The target is an HTH LytTR-type domain-containing protein from Sphingobacterium.

Target sequence: MYMTSIESLKYLIKERDVTLIISAADITHCVSMGAHTELVRRNEKGYVIKKNIKTVLEELSHPYFIRVSRSLVVNLQYLKCIHNREKQIELESGIRLEFSIAAFKLTQEVEHIFKNGSKTYSLY

Starting minibinder sequence: MSESDIEDRRELEKMMREMRRAAKEKDMKKLIKVGKRIYKRFKGNADVLIRGYKLFQHLAYEVNGRYMSSADLLAAD

Backbone model:
Amino acid sequence: MYMTSIESLKYLIKERDVTLIISAADITHCVSMGAHTELVRRNEKGYVIKKNIKTVLEELSHPYFIRVSRSLVVNLQYLKCIHNREKQIELESGIRLEFSIAAFKLTQEVEHIFKNGSKTYSLY
Amino acid sequence: MSESDIEDRRELEKMMREMRRAAKEKDMKKLIKVGKRIYKRFKGNADVLIRGYKLFQHLAYEVNGRYMSSADLLAAD
């Protein structure tokens, strides 16, 4: 049995009069704003949706989406490096985002995901 | 509606007018400055914050042609 490719994974955003269908592979990270979540996309318009980040992560349901803090889910496709001392991840775009878990634990989880392709257990 | 909610709504409407003027003038620096003020002022009132932030994103996209995430806004000069 093959895992679903992130490239074929869709995410639905229900707006007032339209349902938007976006590629999950375009989502670089998600930022919690309490009851809302910002979905940031590579080179595309982002969205702020009325759904908490835990629910968004569950709906994405792909091992490349990992929660690295209360407020941040990252798509591993865009992870460039982990700055251990600053406790920041750096994305391919160059943006740096803070994480709250121990750096060695984040590194270990990333290694396991890339090695096995297993579903990610939330670290937060 | 509480008095604090009425005051927050009135204050947000003033800031939204400031953002619209900045966008009309293509003044991205001023638009960013007001967007940061909304974030800082209303972080304790999510409904007010989200409404203001959504307008900011719309206007920033109109002026600059690219999406500014919340992280981009807070890091901008």
């Amino acid at each position: 049995m093959y895992m679903t490719s992130i490239e074929s994974l869709k995410y639905l955003i229900k707006e007032r009069d339209v349902t938007l269908i976006i590629s999950a592979a375009d989502i670089t990270h998600c930022v919690s704003m309490g009851a809302h979540t910002e979905l940031v996309r590579r080179n595309e318009k982002g969205y702020v949706i009325k759904k908490n980040i835990k629910t968004v992560l569950e709906e994405l349901s792909h091992p490349y989406f990992i929660r690295v803090s209360r407020s941040l889910v990252v798509n591993l496709q865009y992870l460039k490096c982990i700055h251990n001392r600053e406790k920041q991840i750096e994305l391919e775009s160059g943006i740096r985002l803070e994480f709250s878990i121990a750096a060695f634990k984040l590194t270990q989880e990333v290694e396991h995901i890339f090695k096995n392709g297993s579903k990610t257990y939330s670290l937060y | 509606m509480s008095e604090s909610d009425i005051e927050d709504r009135r204050e947000l409407e003033k800031m939204m007018r400031e953002m619209r003027r900045a966008a009309k003038e293509k003044d991205m620096k001023k638009l960013i400055k007001v967007g940061k003020r909304i974030y800082k002022r209303f972080k304790g009132n999510a409904d007010v914050l989200i409404r203001g932030y959504k307008l900011f994103q719309h206007l920033a996209y109109e002026v600059n042609g690219r999406y500014m995430s919340s992280a981009d806004l807070l890091a901008a000069d």

All structures and outcomes here are computed predictions, and none has been confirmed by experiment.

With S70->T, the predicted hold of the binder on the target loosens. S70, in binder helix 4, hydrogen bonds to target E38 through both its backbone and its side chain. Threonine keeps the hydroxyl but adds a methyl group, which may crowd this arrangement, though the variant cannot be placed reliably on the target. The starting design remains the reference, the best design so far and the one on which the next edit is made.

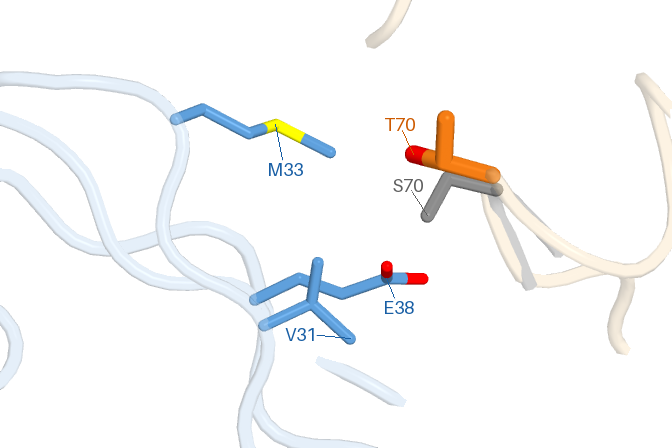
Binder edit S70->T, laid onto the reference pose near target V31, M33 and E38, with the old side chain gray, the new one orange and target residues blue. The close-ups each come from a single predicted structure, whose polar contacts are dashed; some don't hold up in repeat predictions, and the text doesn't count them.

Introducing A71->L into the binder lowers its predicted affinity for the target. A71, also in helix 4, only grazes target I95 and L97. Leucine suits such hydrophobic neighbors chemically, but it may need more room than is available. Its binding pose is uncertain, and the edit is dropped.

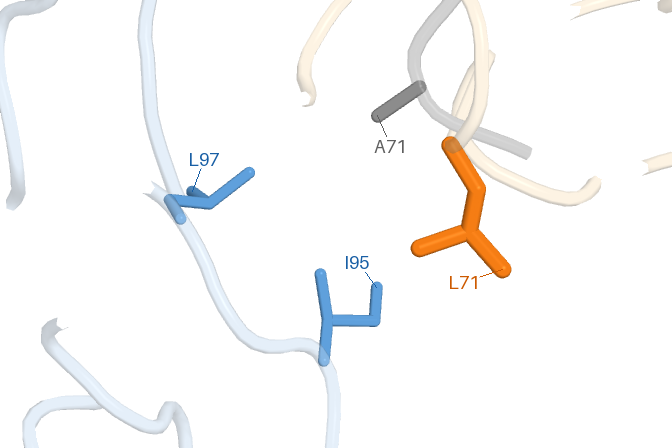
Binder edit A71->L beside target I95 and L97.

In the Y39->Q variant, the modelled interaction with the target is weakened. Y39, in binder helix 2, makes only marginal contact with target M33, and the variant has no dependable pose. So light a contact does little to explain the loss. The reference keeps Y39.

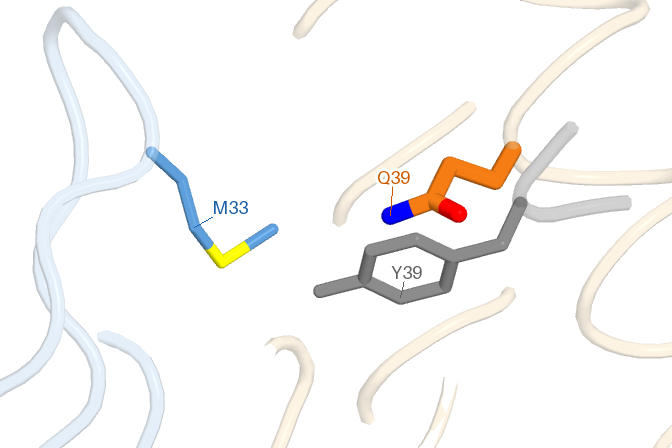
Binder edit Y39->Q beside target M33.

The binder is changed by Y67->W, and binding is predicted to improve. In this binder loop, tyrosine hydrogen bonds to target E38 and lies against K45 and G46. Tryptophan gives up the hydrogen bond and rests on target E44 and K45, while binder Y39 settles against target M33. The broader ring and the added packing plausibly outweigh the lost bond. This variant becomes the reference.

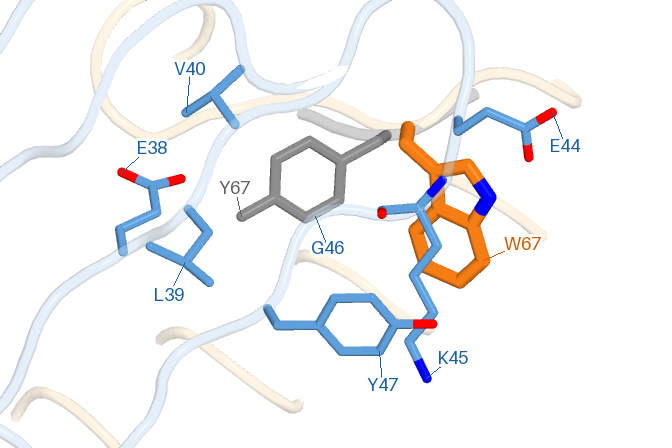
Binder edit Y67->W among target residues including E38, E44, K45 and G46.

With I50->L, the computed hold on the target loosens sharply. In the reference, I50 of binder helix 3 sits against target H36 and V48, whereas the variant finds no convincing pose. Leucine has the same size but branches farther from the backbone, which suggests that this site is sensitive to shape. The edit is not kept.

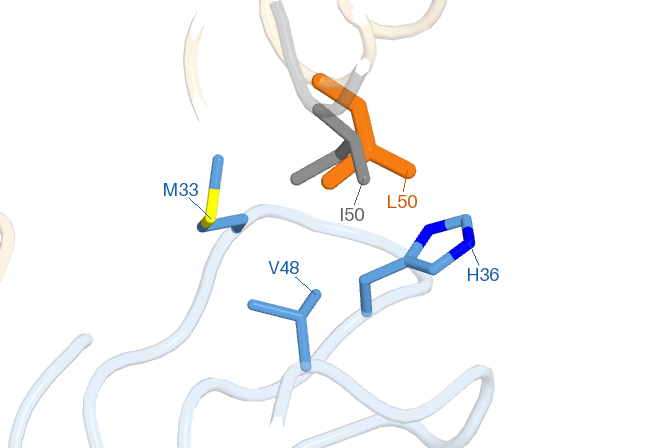
Binder edit I50->L with target M33, H36 and V48.

Introducing S69->T greatly lowers the binder's expected affinity. S69 lies in the binder loop just before helix 4 and touches target V40. An extra methyl group might seem a good match for valine, but the prediction no longer settles on a binding mode, perhaps because space here is tight. S69 stays.

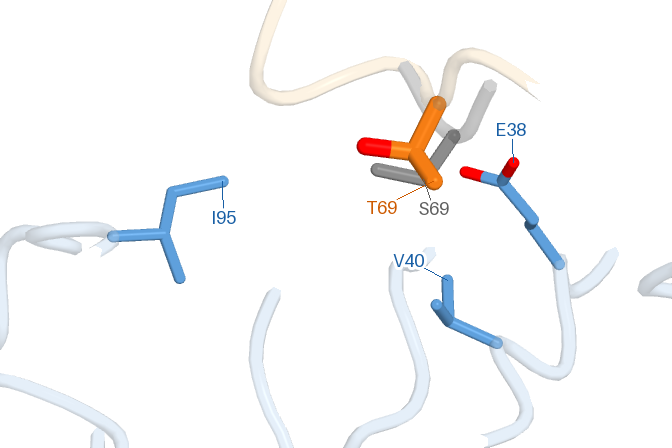
Binder edit S69->T with target E38, V40 and I95.

In the W67->P variant, the predicted interaction is much weaker. Proline removes the binder ring that covers target E44 and K45, and it also restricts the loop backbone. Either could matter, and without a trustworthy pose the two cannot be separated. The reference retains W67.

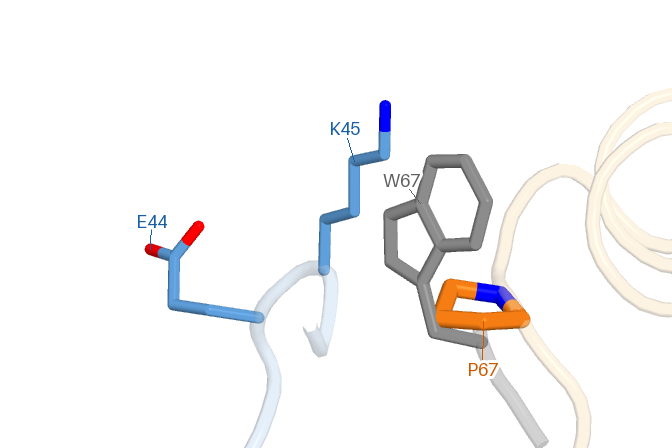
Binder edit W67->P, laid onto the reference pose beside target E44 and K45.

The next trial changes the binder by A46->S, and modelled binding is enhanced. A46, in helix 3, hardly reaches target M33. Serine hydrogen bonds to the target at H36 and at the backbone of M33, so the gain probably comes from adding polar contacts with very little bulk. Although binder W67 loses its contact with target E44, the edit is carried forward alongside Y67->W.

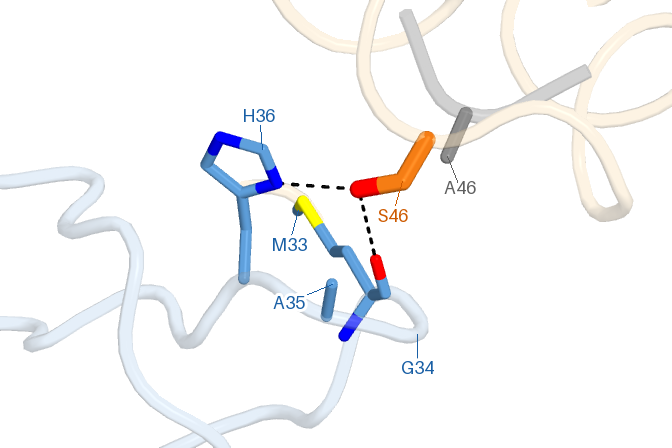
Binder edit A46->S with target M33, G34, A35 and H36.

With Y39->F, the predicted hold on the target is essentially unchanged. Both rings lie against target M33, suggesting that the tyrosine hydroxyl is dispensable. Elsewhere, binder W67 regains target E44, while binder S46 loses its bond to the target M33 backbone. With no clear advantage either way, the reference keeps tyrosine.

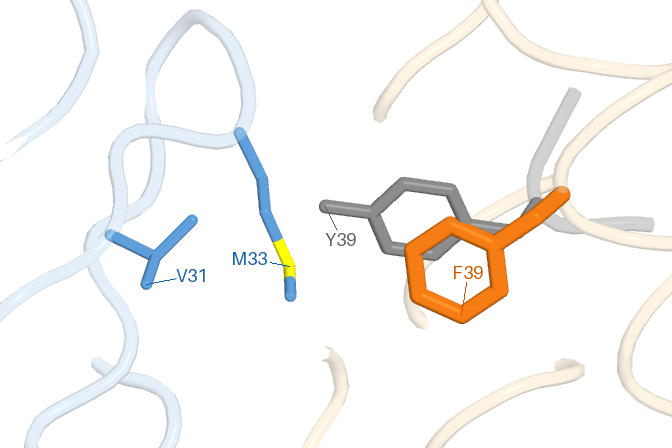
Binder edit Y39->F beside target V31 and M33.

Introducing S70->T into the current reference lowers its computed affinity steeply. Binder S70 still makes backbone and side-chain hydrogen bonds to target E38, and the threonine variant again cannot be positioned with confidence. The edits adopted at positions 46 and 67 do not appear to make the methyl group tolerable, so serine stays.

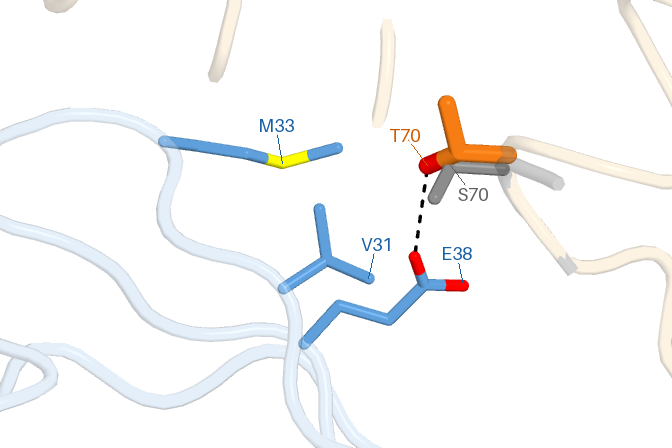
Binder edit S70->T with target V31, M33 and E38.

In the W67->Q variant, the modelled interaction is greatly weakened. Binder W67 leans on target K45, and a flexible, polar glutamine probably cannot replace the flat surface that the ring offers to the lysine. The variant's own contacts are uncertain, and it is set aside.

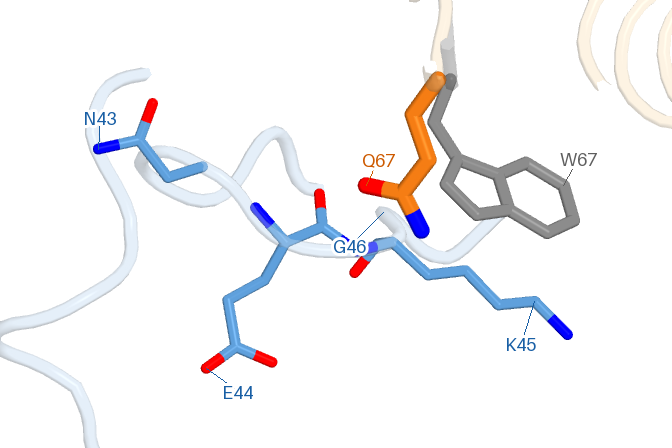
Binder edit W67->Q, laid onto the reference pose near target N43, E44, K45 and G46.

The binder is changed by S69->R, and a large impairment of binding is predicted. The small serine that touches target V40 gives way to a long, charged side chain, and no reliable pose results. Together with the threonine trial, this suggests little tolerance for anything larger than serine. The reference is unchanged.

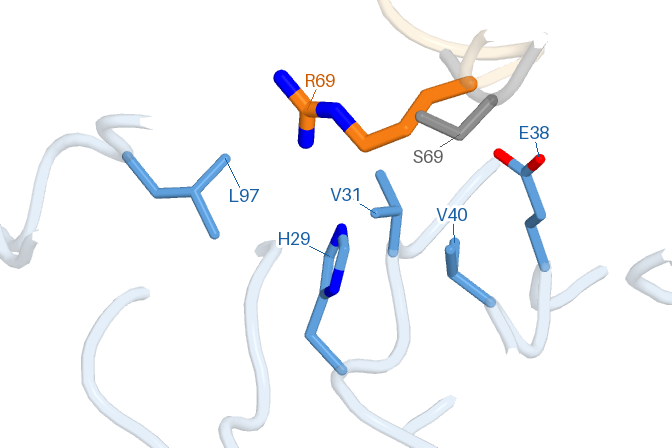
Binder edit S69->R among target H29, V31, E38, V40 and L97.

With I50->V, the predicted hold on the target tightens greatly. Valine contacts target M33, H36 and V48, just as isoleucine does in the reference, and binder D47 gains a salt bridge with target K50. Unlike leucine, valine keeps the branch next to the backbone, and being one carbon smaller it may let helix 3 seat in a way that brings the charges together. This variant is the new reference.

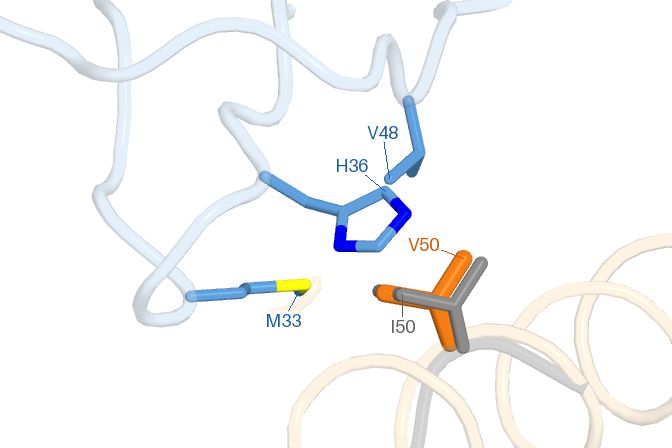
Binder edit I50->V with target M33, H36 and V48.

Introducing S70->Y into the binder sharply lowers its expected affinity. Tyrosine keeps the backbone hydrogen bond to target E38 and reaches target V31 and M33, but the side-chain bond to E38 is gone. Binder Y39 also loses target M33, while binder S46 picks up target A35. The new packing apparently cannot make up for the lost contacts, and S70 is retained.

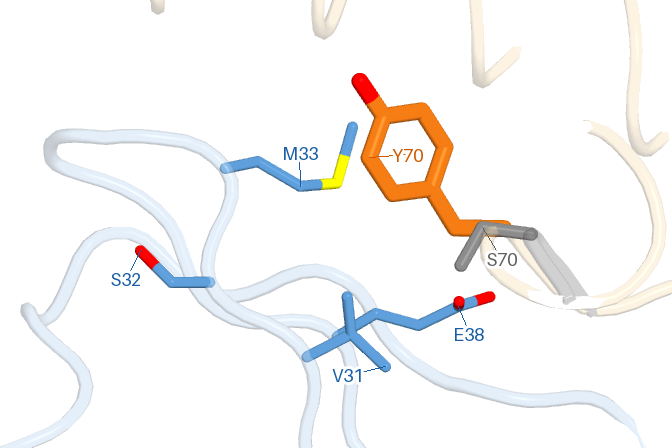
Binder edit S70->Y with target V31, S32, M33 and E38.

In the V50->N variant, the computed interaction is far weaker. Binder V50 fits against the largely nonpolar patch of target M33, H36 and V48. Asparagine is similar in size, but its amide is likely costly to bury there, and the variant has no well-defined placement. Valine stays.

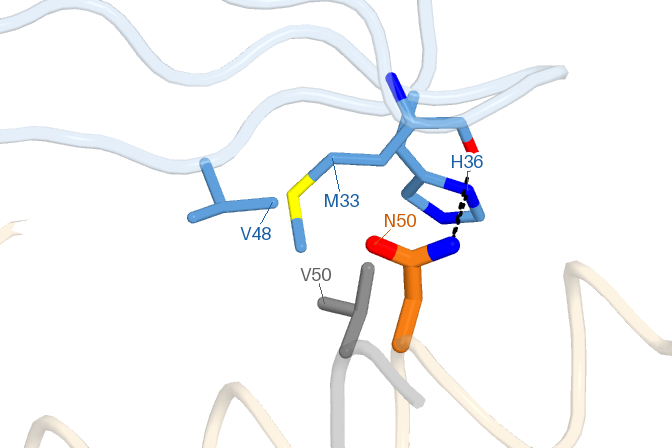
Binder edit V50->N with target M33, H36 and V48.

The binder is changed by W67->P, now with S46 and V50 present, and predicted binding is impaired. Proline touches target E44 in place of tryptophan's contact with K45. The loss is smaller than in the earlier proline trial, possibly because helix 3 now anchors the binder better. The edit is not adopted.

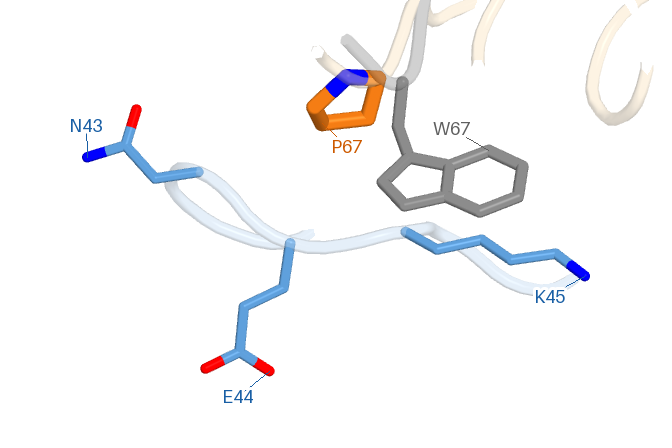
Binder edit W67->P near target N43, E44 and K45.

The best design overall combines A46->S, I50->V and Y67->W, and is predicted to bind far better than the starting design, with a confidently modelled interface.

Final minibinder sequence: MSESDIEDRRELEKMMREMRRAAKEKDMKKLIKVGKRIYKRFKGNSDVLVRGYKLFQHLAYEVNGRWMSSADLLAAD

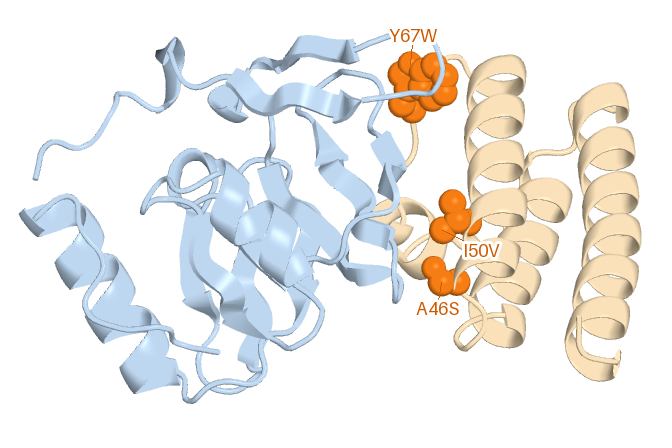
The final complex, with the target pale blue, the binder pale orange and the side chains changed by A46->S, I50->V and Y67->W as orange spheres.

The predictions favor a binder that covers the target's strand surface around M33, H36 and V48 with closely fitting side chains. Binder position 50 does best with small, hydrophobic valine, ahead of isoleucine, while leucine and asparagine are strongly disfavored. Nearby, a serine at binder position 46 hydrogen bonds to target H36, and binder D47 pairs with target K50. Binder Y53 contacts target M33, E38 and V48, and binder K54 contacts target V48, but no trial tests either position.

Outside helix 3, the predictions favor serine at binder position 70 for hydrogen bonding to target E38, serine at 69 against target V40, and alanine at 71 against target I95. Every larger residue tried in this stretch lowers predicted affinity, even when it adds only a methyl group. Aromatic rings are preferred at binder position 39, where tyrosine or phenylalanine meets target M33, and at 67, where tryptophan lies on target K45. Glutamine at either position and proline at 67 are best avoided.